# Reading a minibinder interface, mutation by mutation

The target was a dienelactone hydrolase domain-containing protein from Lactobacillaceae.

Target sequence: MAEITANYFFEKCEDNGHPILMLHGTGGNEKDLVPIARLINAKATLIGIRGRLVENGQTRYFNHTASGGFDLESLSSETDWLLEQVDLLAKEHGFDVTKLTVIGYSNGANVAIYSMLEKYVQFRNAILFHPMALKESPKIPRLPENKVWLSHGDRDPIVSADNFEFLVGEINAAGMDYTIFNHQQSHNINRDEMVAAKQWYDEHIL

Starting minibinder: MKFKFDDEDLTEEDKEILNALLKFFVSEVKFFLKSGGKFGDPDDLENLTDDEIVDRFAGDEIKKPEFRKEFFRQVRE

Here is the predicted structure of the unmutated complex.
């Protein structure tokens, strides 16, 4: 039997029709994005899932290789685990996965967009703070119902402009309905960025 | 890790949000550096404080007076 094994956070709220899945950055936990999610929709049911891997003392959703690249087998298997846990939590706690908006930062944002491009996922909506492409998708799916907001910093040393442009190219090729927010800082989320994400959410999700 | 904010227009909720955002940023930069990411001189990068990481890698805009109002740099322990 498949079982819930995740370290997770769940809080049923007044707006159970627009649940939010929170995927943290490196070193984070299942509650990290609660303040951000509440700013975006104060009434949404919240689900947070902690990455179960630890690398250099910090929690993550997938491993790097010894040479410093992304371990694509780890990425694939951990993403499968994450998606299974989302389904199990939905059955246990009574939320509709097809209504989820995923909010992710960095490591969590990367897994979210990877899952949309490479796996069968039932959720179609995402707010992705500072995502990057983790690999080239060998076959781009057709996802015209997916709605994605994503952000990038002009001076981000972790997500290069070339990598971000490549990611946007794949999202565009998939036919997703996407919106980009750029700022002139780095890998950080700023206040204007959060305001933009909330405005997008109000216009496209609610 | 906590950054102090003295901006008169910030609520306590705003301060919690800004603290979370700086925590996320610092955590990712620390991991990037430990995993072999390079931002110049490699010998001194492993010992940077949270404030030094914000100053060095968040870019020049994070140091502007308006940004400082939104993101206090002080870490309270």
């Amino acid at each position: 039997m498949a079982e819930i094994t995740a370290n997770y956070f769940f809080e049923k709220c007044e707006d159970n029709g627009h649940p939010i899945l929170m995927l943290h950055g490196t070193g984070g936990n299942e509650k990290d994005l609660v303040p951000i999610a509440r700013l975006i929709n104060a009434k949404a049911t919240l689900i947070g899932i902690r990455g179960r891997l630890v690398e250099n003392g910090q929690t993550r959703y997938f491993n790097h290789t010894a040479s410093g690249g992304f371990d694509l087998e780890s990425l694939s298997s951990e993403t499968d685990w994450l998606l299974e846990q989302v389904d199990l939590l939905a059955k246990e706690h009574g939320f509709d996965v097809t209504k989820l908006t995923v909010i992710g930062y960095s490591n969590g944002a990367n897994v979210a967009i990877y899952s949309m491009l490479e796996k069968y996922v039932q959720f179609r909506n995402a707010i992705l703070f500072h995502p990057m492409a983790l690999k080239e998708s060998p076959k781009i799916p057709r996802l015209p119902e997916n709605k994605v907001w994503l952000s990038h910093g002009d001076r981000d040393p972790i997500v290069s402009a070339d990598n971000f442009e490549f990611l946007v190219g794949e999202i565009n090729a998939a036919g997703m309905d996407y919106t980009i927010f750029n700022h002139q800082q780095s890998h950080n989320i700023n206040r204007d960025e959060m305001v933009a994400a909330k405005q997008w959410y109000d216009e496209h999700i609610l | 890790m906590k950054f102090k904010f003295d901006d008169e227009d910030l609520t306590e909720e705003d301060k919690e949000i800004l603290n979370a955002l700086l925590k996320f940023f610092v955590s990712e930069v620390k991991f990037f550096l430990k995993s072999g990411g390079k931002f110049g001189d490699p010998d001194d990068l492993e010992n940077l404080t949270d404030d030094e990481i914000v100053d060095r890698f968040a870019g020049d805009e994070i140091k502007k007076p308006e940004f400082r109002k939104e993101f206090f740099r002080q870490v309270r322990e």

All structures and binding outcomes here were computed, and none was tested by experiment.

## The first helix and a later loop

Trial 1 changed the binder's glutamate 28 to leucine. From the first helix, Glu28 had hydrogen-bonded to target Thr26 and Ser106 and rested against Tyr105 and His187. Relative to the starting design, which served as the reference, the mutation did not appreciably alter the predicted association and was not kept. Leu28 only grazed target Tyr105, and the binder shifted, bringing its Ala20 against target Pro35 while losing other contacts. Why the lost hydrogen bonds cost so little was unclear.

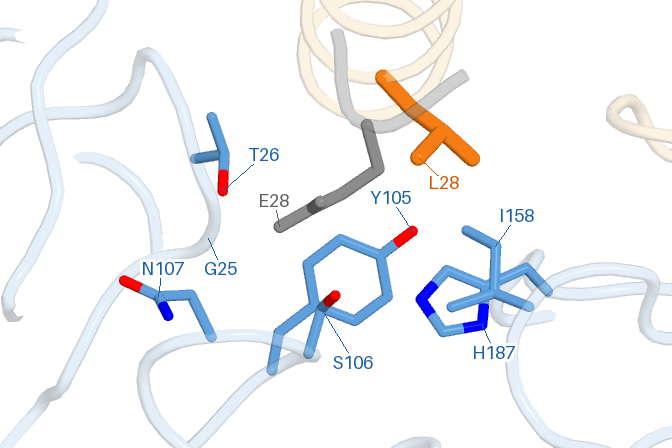
Glutamate 28 (gray) to leucine (orange), with target residues including Thr26, Tyr105 and Ser106 in blue. Throughout, dashed lines are the polar contacts of just the one model drawn; the discussion ignores those that don't recur across predictions.

Trial 2 changed the same hydrogen-bonding residue, glutamate 28, to asparagine. This was a predicted loss for binding. The binder could not be placed reliably, perhaps because a shorter polar side chain could not reach glutamate's partners.

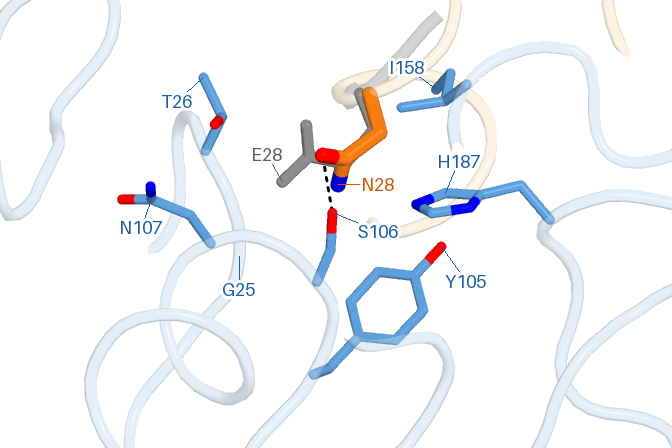
Glutamate 28 to asparagine, near target Thr26, Ser106 and His187.

Trial 3 changed isoleucine 62 to leucine, at a binder loop position with no lasting target contact. It yielded a binder predicted to be about equivalent to the reference. Leu62 also stayed clear of the target, which probably explained the indifference.

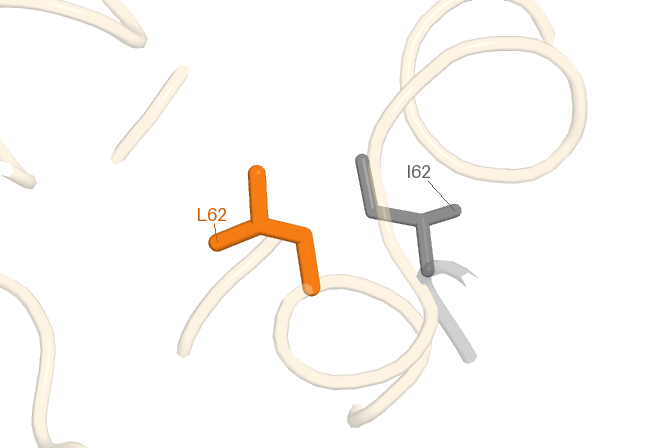
Isoleucine 62 to leucine, with the old binder overlaid on the new pose and no target residue near enough to draw.

Trial 4 changed glutamate 28 to aspartate, shortening the side chain that reached target Thr26 and Ser106. Affinity was expected to decrease, and no dependable pose emerged. Since the charge was preserved, reach probably mattered. A short polar group may shed water without finding partners, a penalty leucine would escape.

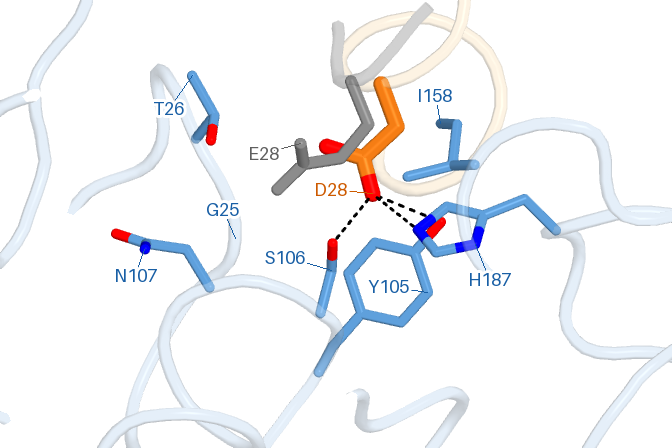
Glutamate 28 to aspartate, beside target Thr26, Ser106 and Asn107.

## The hydrophobic face of the first helix

Trial 5 changed phenylalanine 31 to asparagine. The ring had lain across target Thr26, Glu55, Asn56, Gln58, Arg60 and His64. The modelled association stayed about the same, and Phe31 was retained. Asn31 touched only target Thr26, so the shrunken contact patch did not explain the tolerance.

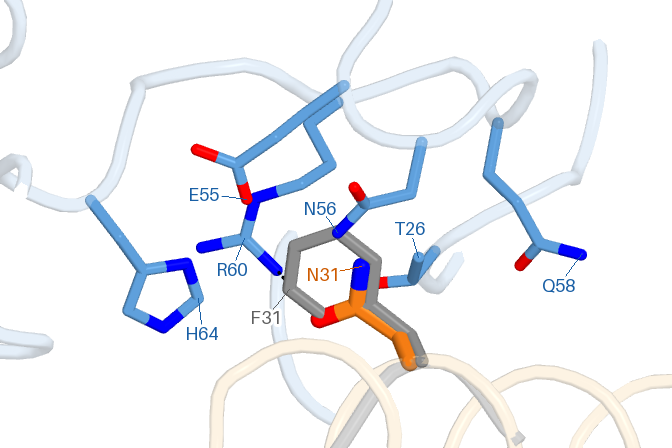
Phenylalanine 31 to asparagine, among target Thr26, Asn56, Arg60 and His64.

Trial 6 changed isoleucine 17 to arginine, where the binder met target Pro35 and Leu39. The prediction was a loss for binding. No trustworthy pose was found; a long, charged side chain probably suited this nonpolar patch poorly.

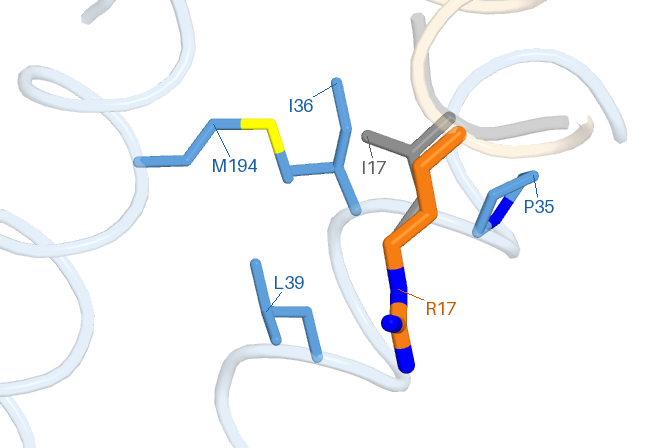
Isoleucine 17 to arginine, near target Pro35, Ile36 and Leu39.

Trial 7 changed phenylalanine 25 to leucine. Phe25 had leaned on target His187 and Asn188. The mutation yielded a binder predicted to be far tighter, which became the reference. Leu25 touched the same residues, so new partners did not account for the gain. A smaller, branched side chain may have fitted there with less strain than a rigid ring.

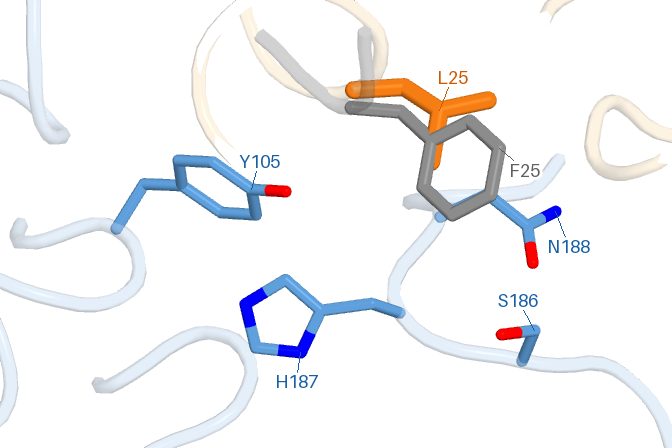
Phenylalanine 25 to leucine, beside target Tyr105, His187 and Asn188.

Trial 8 changed leucine 21 to tyrosine, at a position nestled against target Ile36 and Ile189. Affinity was expected to fall sharply. The complex could not be modelled with confidence, and the likely difficulty was fitting a bulky ring and its hydroxyl against these aliphatic side chains.

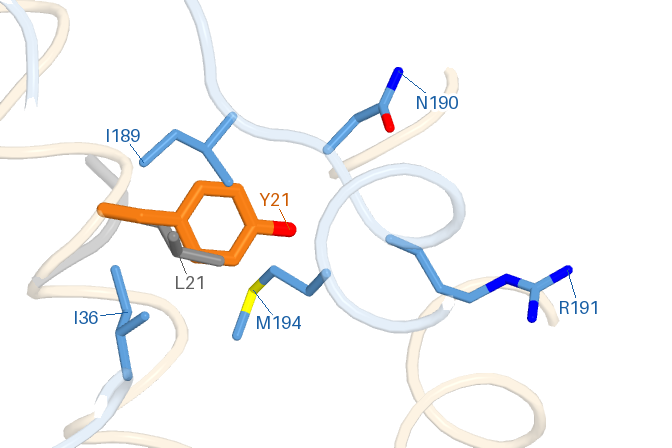
Leucine 21 to tyrosine, with target Ile36, Ile189 and Met194.

Trial 9 changed phenylalanine 24 to alanine, removing a ring that touched target Asp32, Leu33, Ile36, Tyr105 and Ile189. Relative to the reference, this strengthened the predicted association, and Ala24 was carried forward with Leu25. Ala24 touched only target Tyr105, but binder Ala20 now met target Pro35 and Ile36. The ring may have been propping the helix away from the surface.

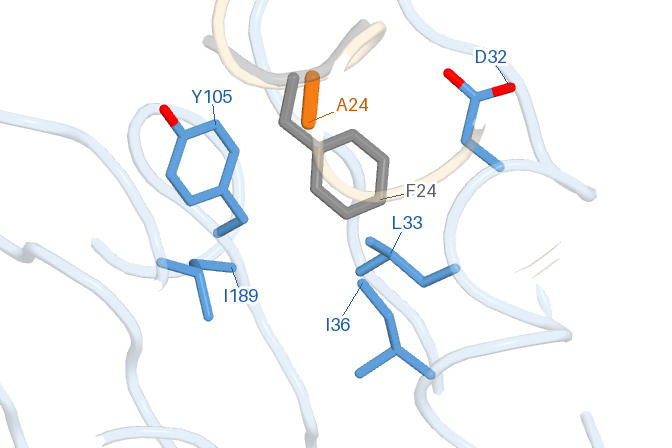
Phenylalanine 24 to alanine, among target Asp32, Ile36, Tyr105 and Ile189.

## The second and third helices and a neighbouring loop

Trial 10 changed valine 75 to leucine in the binder's third helix, which there contacted target Leu39, Met194 and Val195. This was a non-event for predicted binding, and Val75 stayed. Leu75 kept the same partners, suggesting that this hydrophobic patch accepted either size.

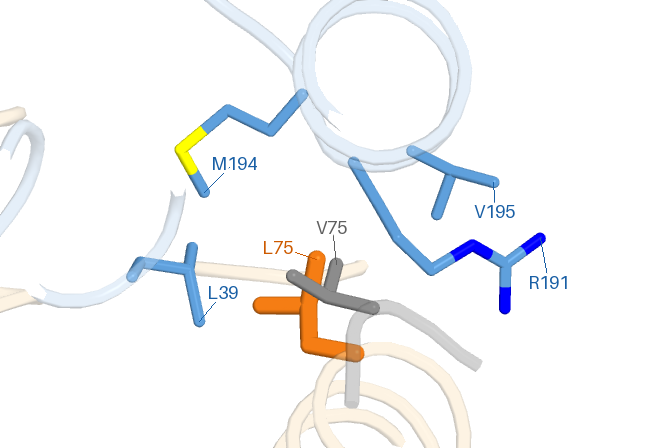
Valine 75 to leucine, near target Leu39, Met194 and Val195.

Trial 11 changed phenylalanine 57 to methionine in the second helix. Phe57 had merely brushed target Ser186 and Asn188. The result was a predicted tighter binder and a new reference. Met57 settled against target Pro157 and Ser186, with hydrogen bonding to Ser186 that included a backbone-to-backbone link. Binder Ser27 gained hydrogen bonds to target Thr26 and Gln58, as did the backbone of binder Arg56 to target Arg155, while binder Glu61 let go of target Asn190 and Arg191. Methionine's flexibility plausibly let the backbones draw together.

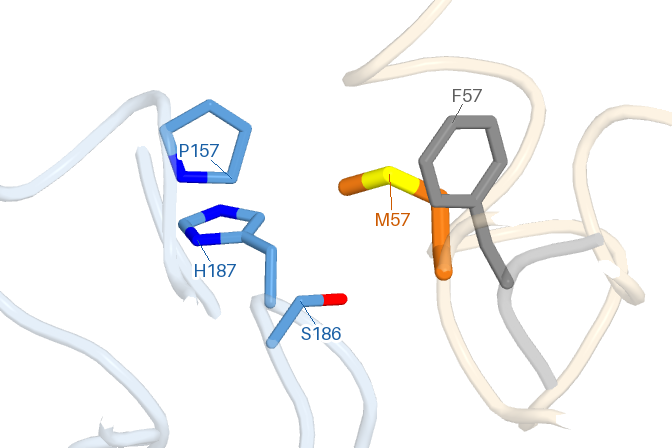
Phenylalanine 57 to methionine, beside target Pro157, Ser186 and His187.

Trial 12 changed phenylalanine 39 to isoleucine, in a binder loop resting on target Pro157. Affinity was expected to stay put, and the mutation was set aside. Ile39 still touched the proline, although binder Arg56 lost its bond to target Arg155. Nonpolar contact seemed sufficient here without an aromatic ring.

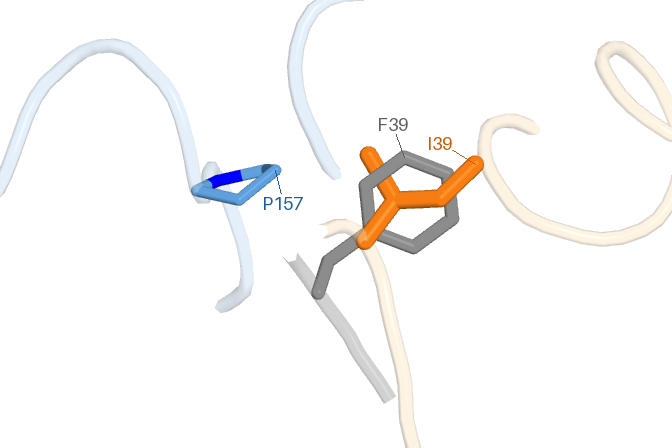
Phenylalanine 39 to isoleucine, next to target Pro157.

## Along the first helix and the loop beyond it

Trial 13 changed isoleucine 17 to methionine, opposite target Pro35 and Leu39. This weakened the predicted association relative to the reference. Met17 kept those partners and added target Ile36 and Met194, but binder Ala20 lost target Ile36, and binder Arg56 lost target Arg155. Together with the arginine result, this suggested that a long side chain here disturbed the seating of the helix.

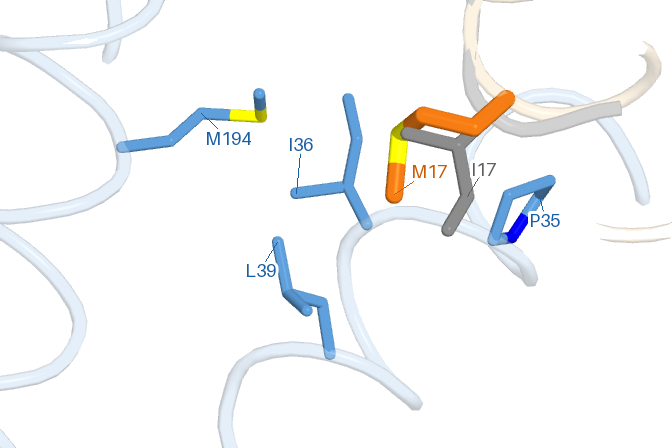
Isoleucine 17 to methionine, among target Pro35, Ile36, Leu39 and Met194.

Trial 14 changed glutamate 28 to lysine. In this reference, Glu28 hydrogen-bonded to target Thr26, Ser106 and the backbone of Asn107, and lay against Gly25, Tyr105 and His187. The mutation was a large predicted loss for binding. Lys28 touched target Ile158 and His187 but made none of those bonds, and binder Ser27 lost its own to target Thr26 and Gln58. Unlike the other replacements, lysine put a positive charge near target Arg60, so repulsion probably deepened the loss.

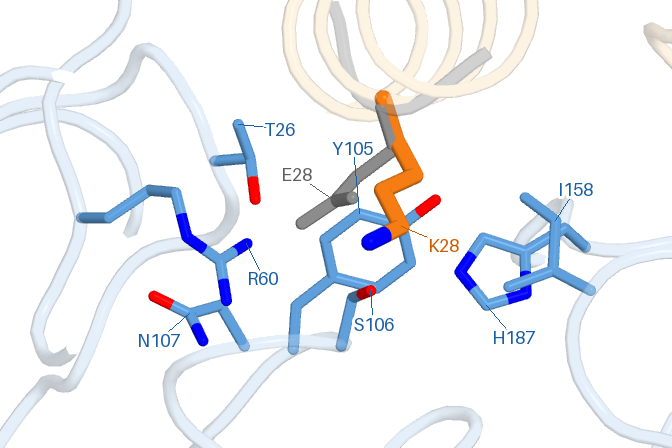
Glutamate 28 to lysine, with target Thr26, Arg60, Ile158 and His187.

Trial 15 changed proline 42 to aspartate, at a binder loop position without persistent target contact. It yielded a binder computed to be on a par with the reference, and was not retained. Asp42 found no steady partner either. The bond from binder Arg56 to target Arg155 vanished again, apparently at little cost.

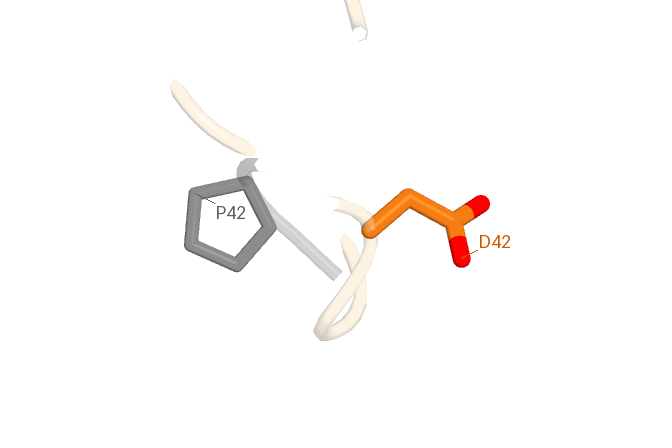
Proline 42 to aspartate, with no target residue close enough to show.

Trial 16 changed phenylalanine 31 to serine, removing the ring that covered target Thr26, Glu55, Asn56, Gln58, Arg60 and His64. Affinity was expected to decrease. Ser31 touched only target Thr26, while binder Arg56 and Glu61 lost their bonds to target Arg155 and Gln185, respectively. Asparagine had surrendered the same packing without penalty, so serine's smaller size or the changed reference may have made the difference.

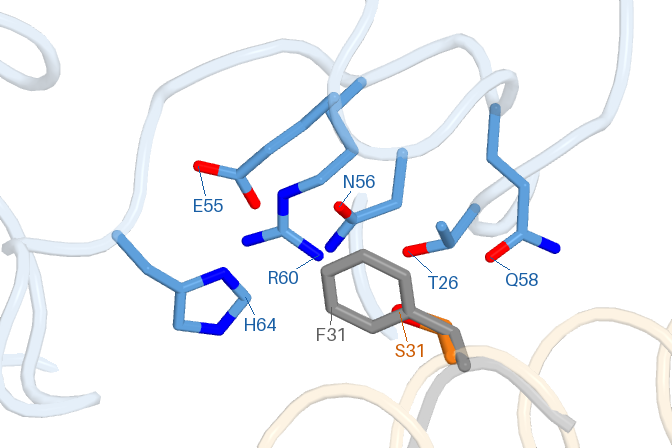
Phenylalanine 31 to serine, near target Thr26, Gln58, Arg60 and His64.

## The whole interface

The best design in the series came from trial 11 and combined phenylalanine 25 to leucine, phenylalanine 24 to alanine and phenylalanine 57 to methionine. It ranked far above the start, with a confidently predicted interface.

Final sequence: MKFKFDDEDLTEEDKEILNALLKALVSEVKFFLKSGGKFGDPDDLENLTDDEIVDRMAGDEIKKPEFRKEFFRQVRE

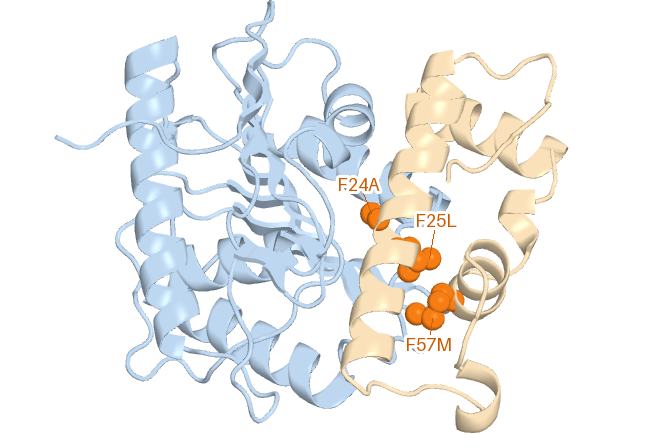
The final complex, with the target pale blue, the binder pale orange and the side chains that differ from the start as orange spheres.

The predictions favored a first helix with aliphatic side chains of moderate size: Ile17 on target Pro35 and Leu39, Leu21 on target Ile36 and Ile189, and Leu25 on target His187 and Asn188, with a small Ala24 among them. No replacement bettered Glu28, which reached the polar site at target Thr26, Ser106 and Asn107, or Phe31, which covered the patch around target Arg60. Elsewhere, they favored flexible Met57 beside target Ser186, while binder positions 39 and 75 accepted either hydrophobic residue tried.

They disfavored long side chains at binder position 17, the aromatic rings tried at 21, 24, 25 and 57, short polar or positive residues at 28, and serine at 31. On this target, predicted binding seemed to depend more on how well a side chain fitted than on how much it touched.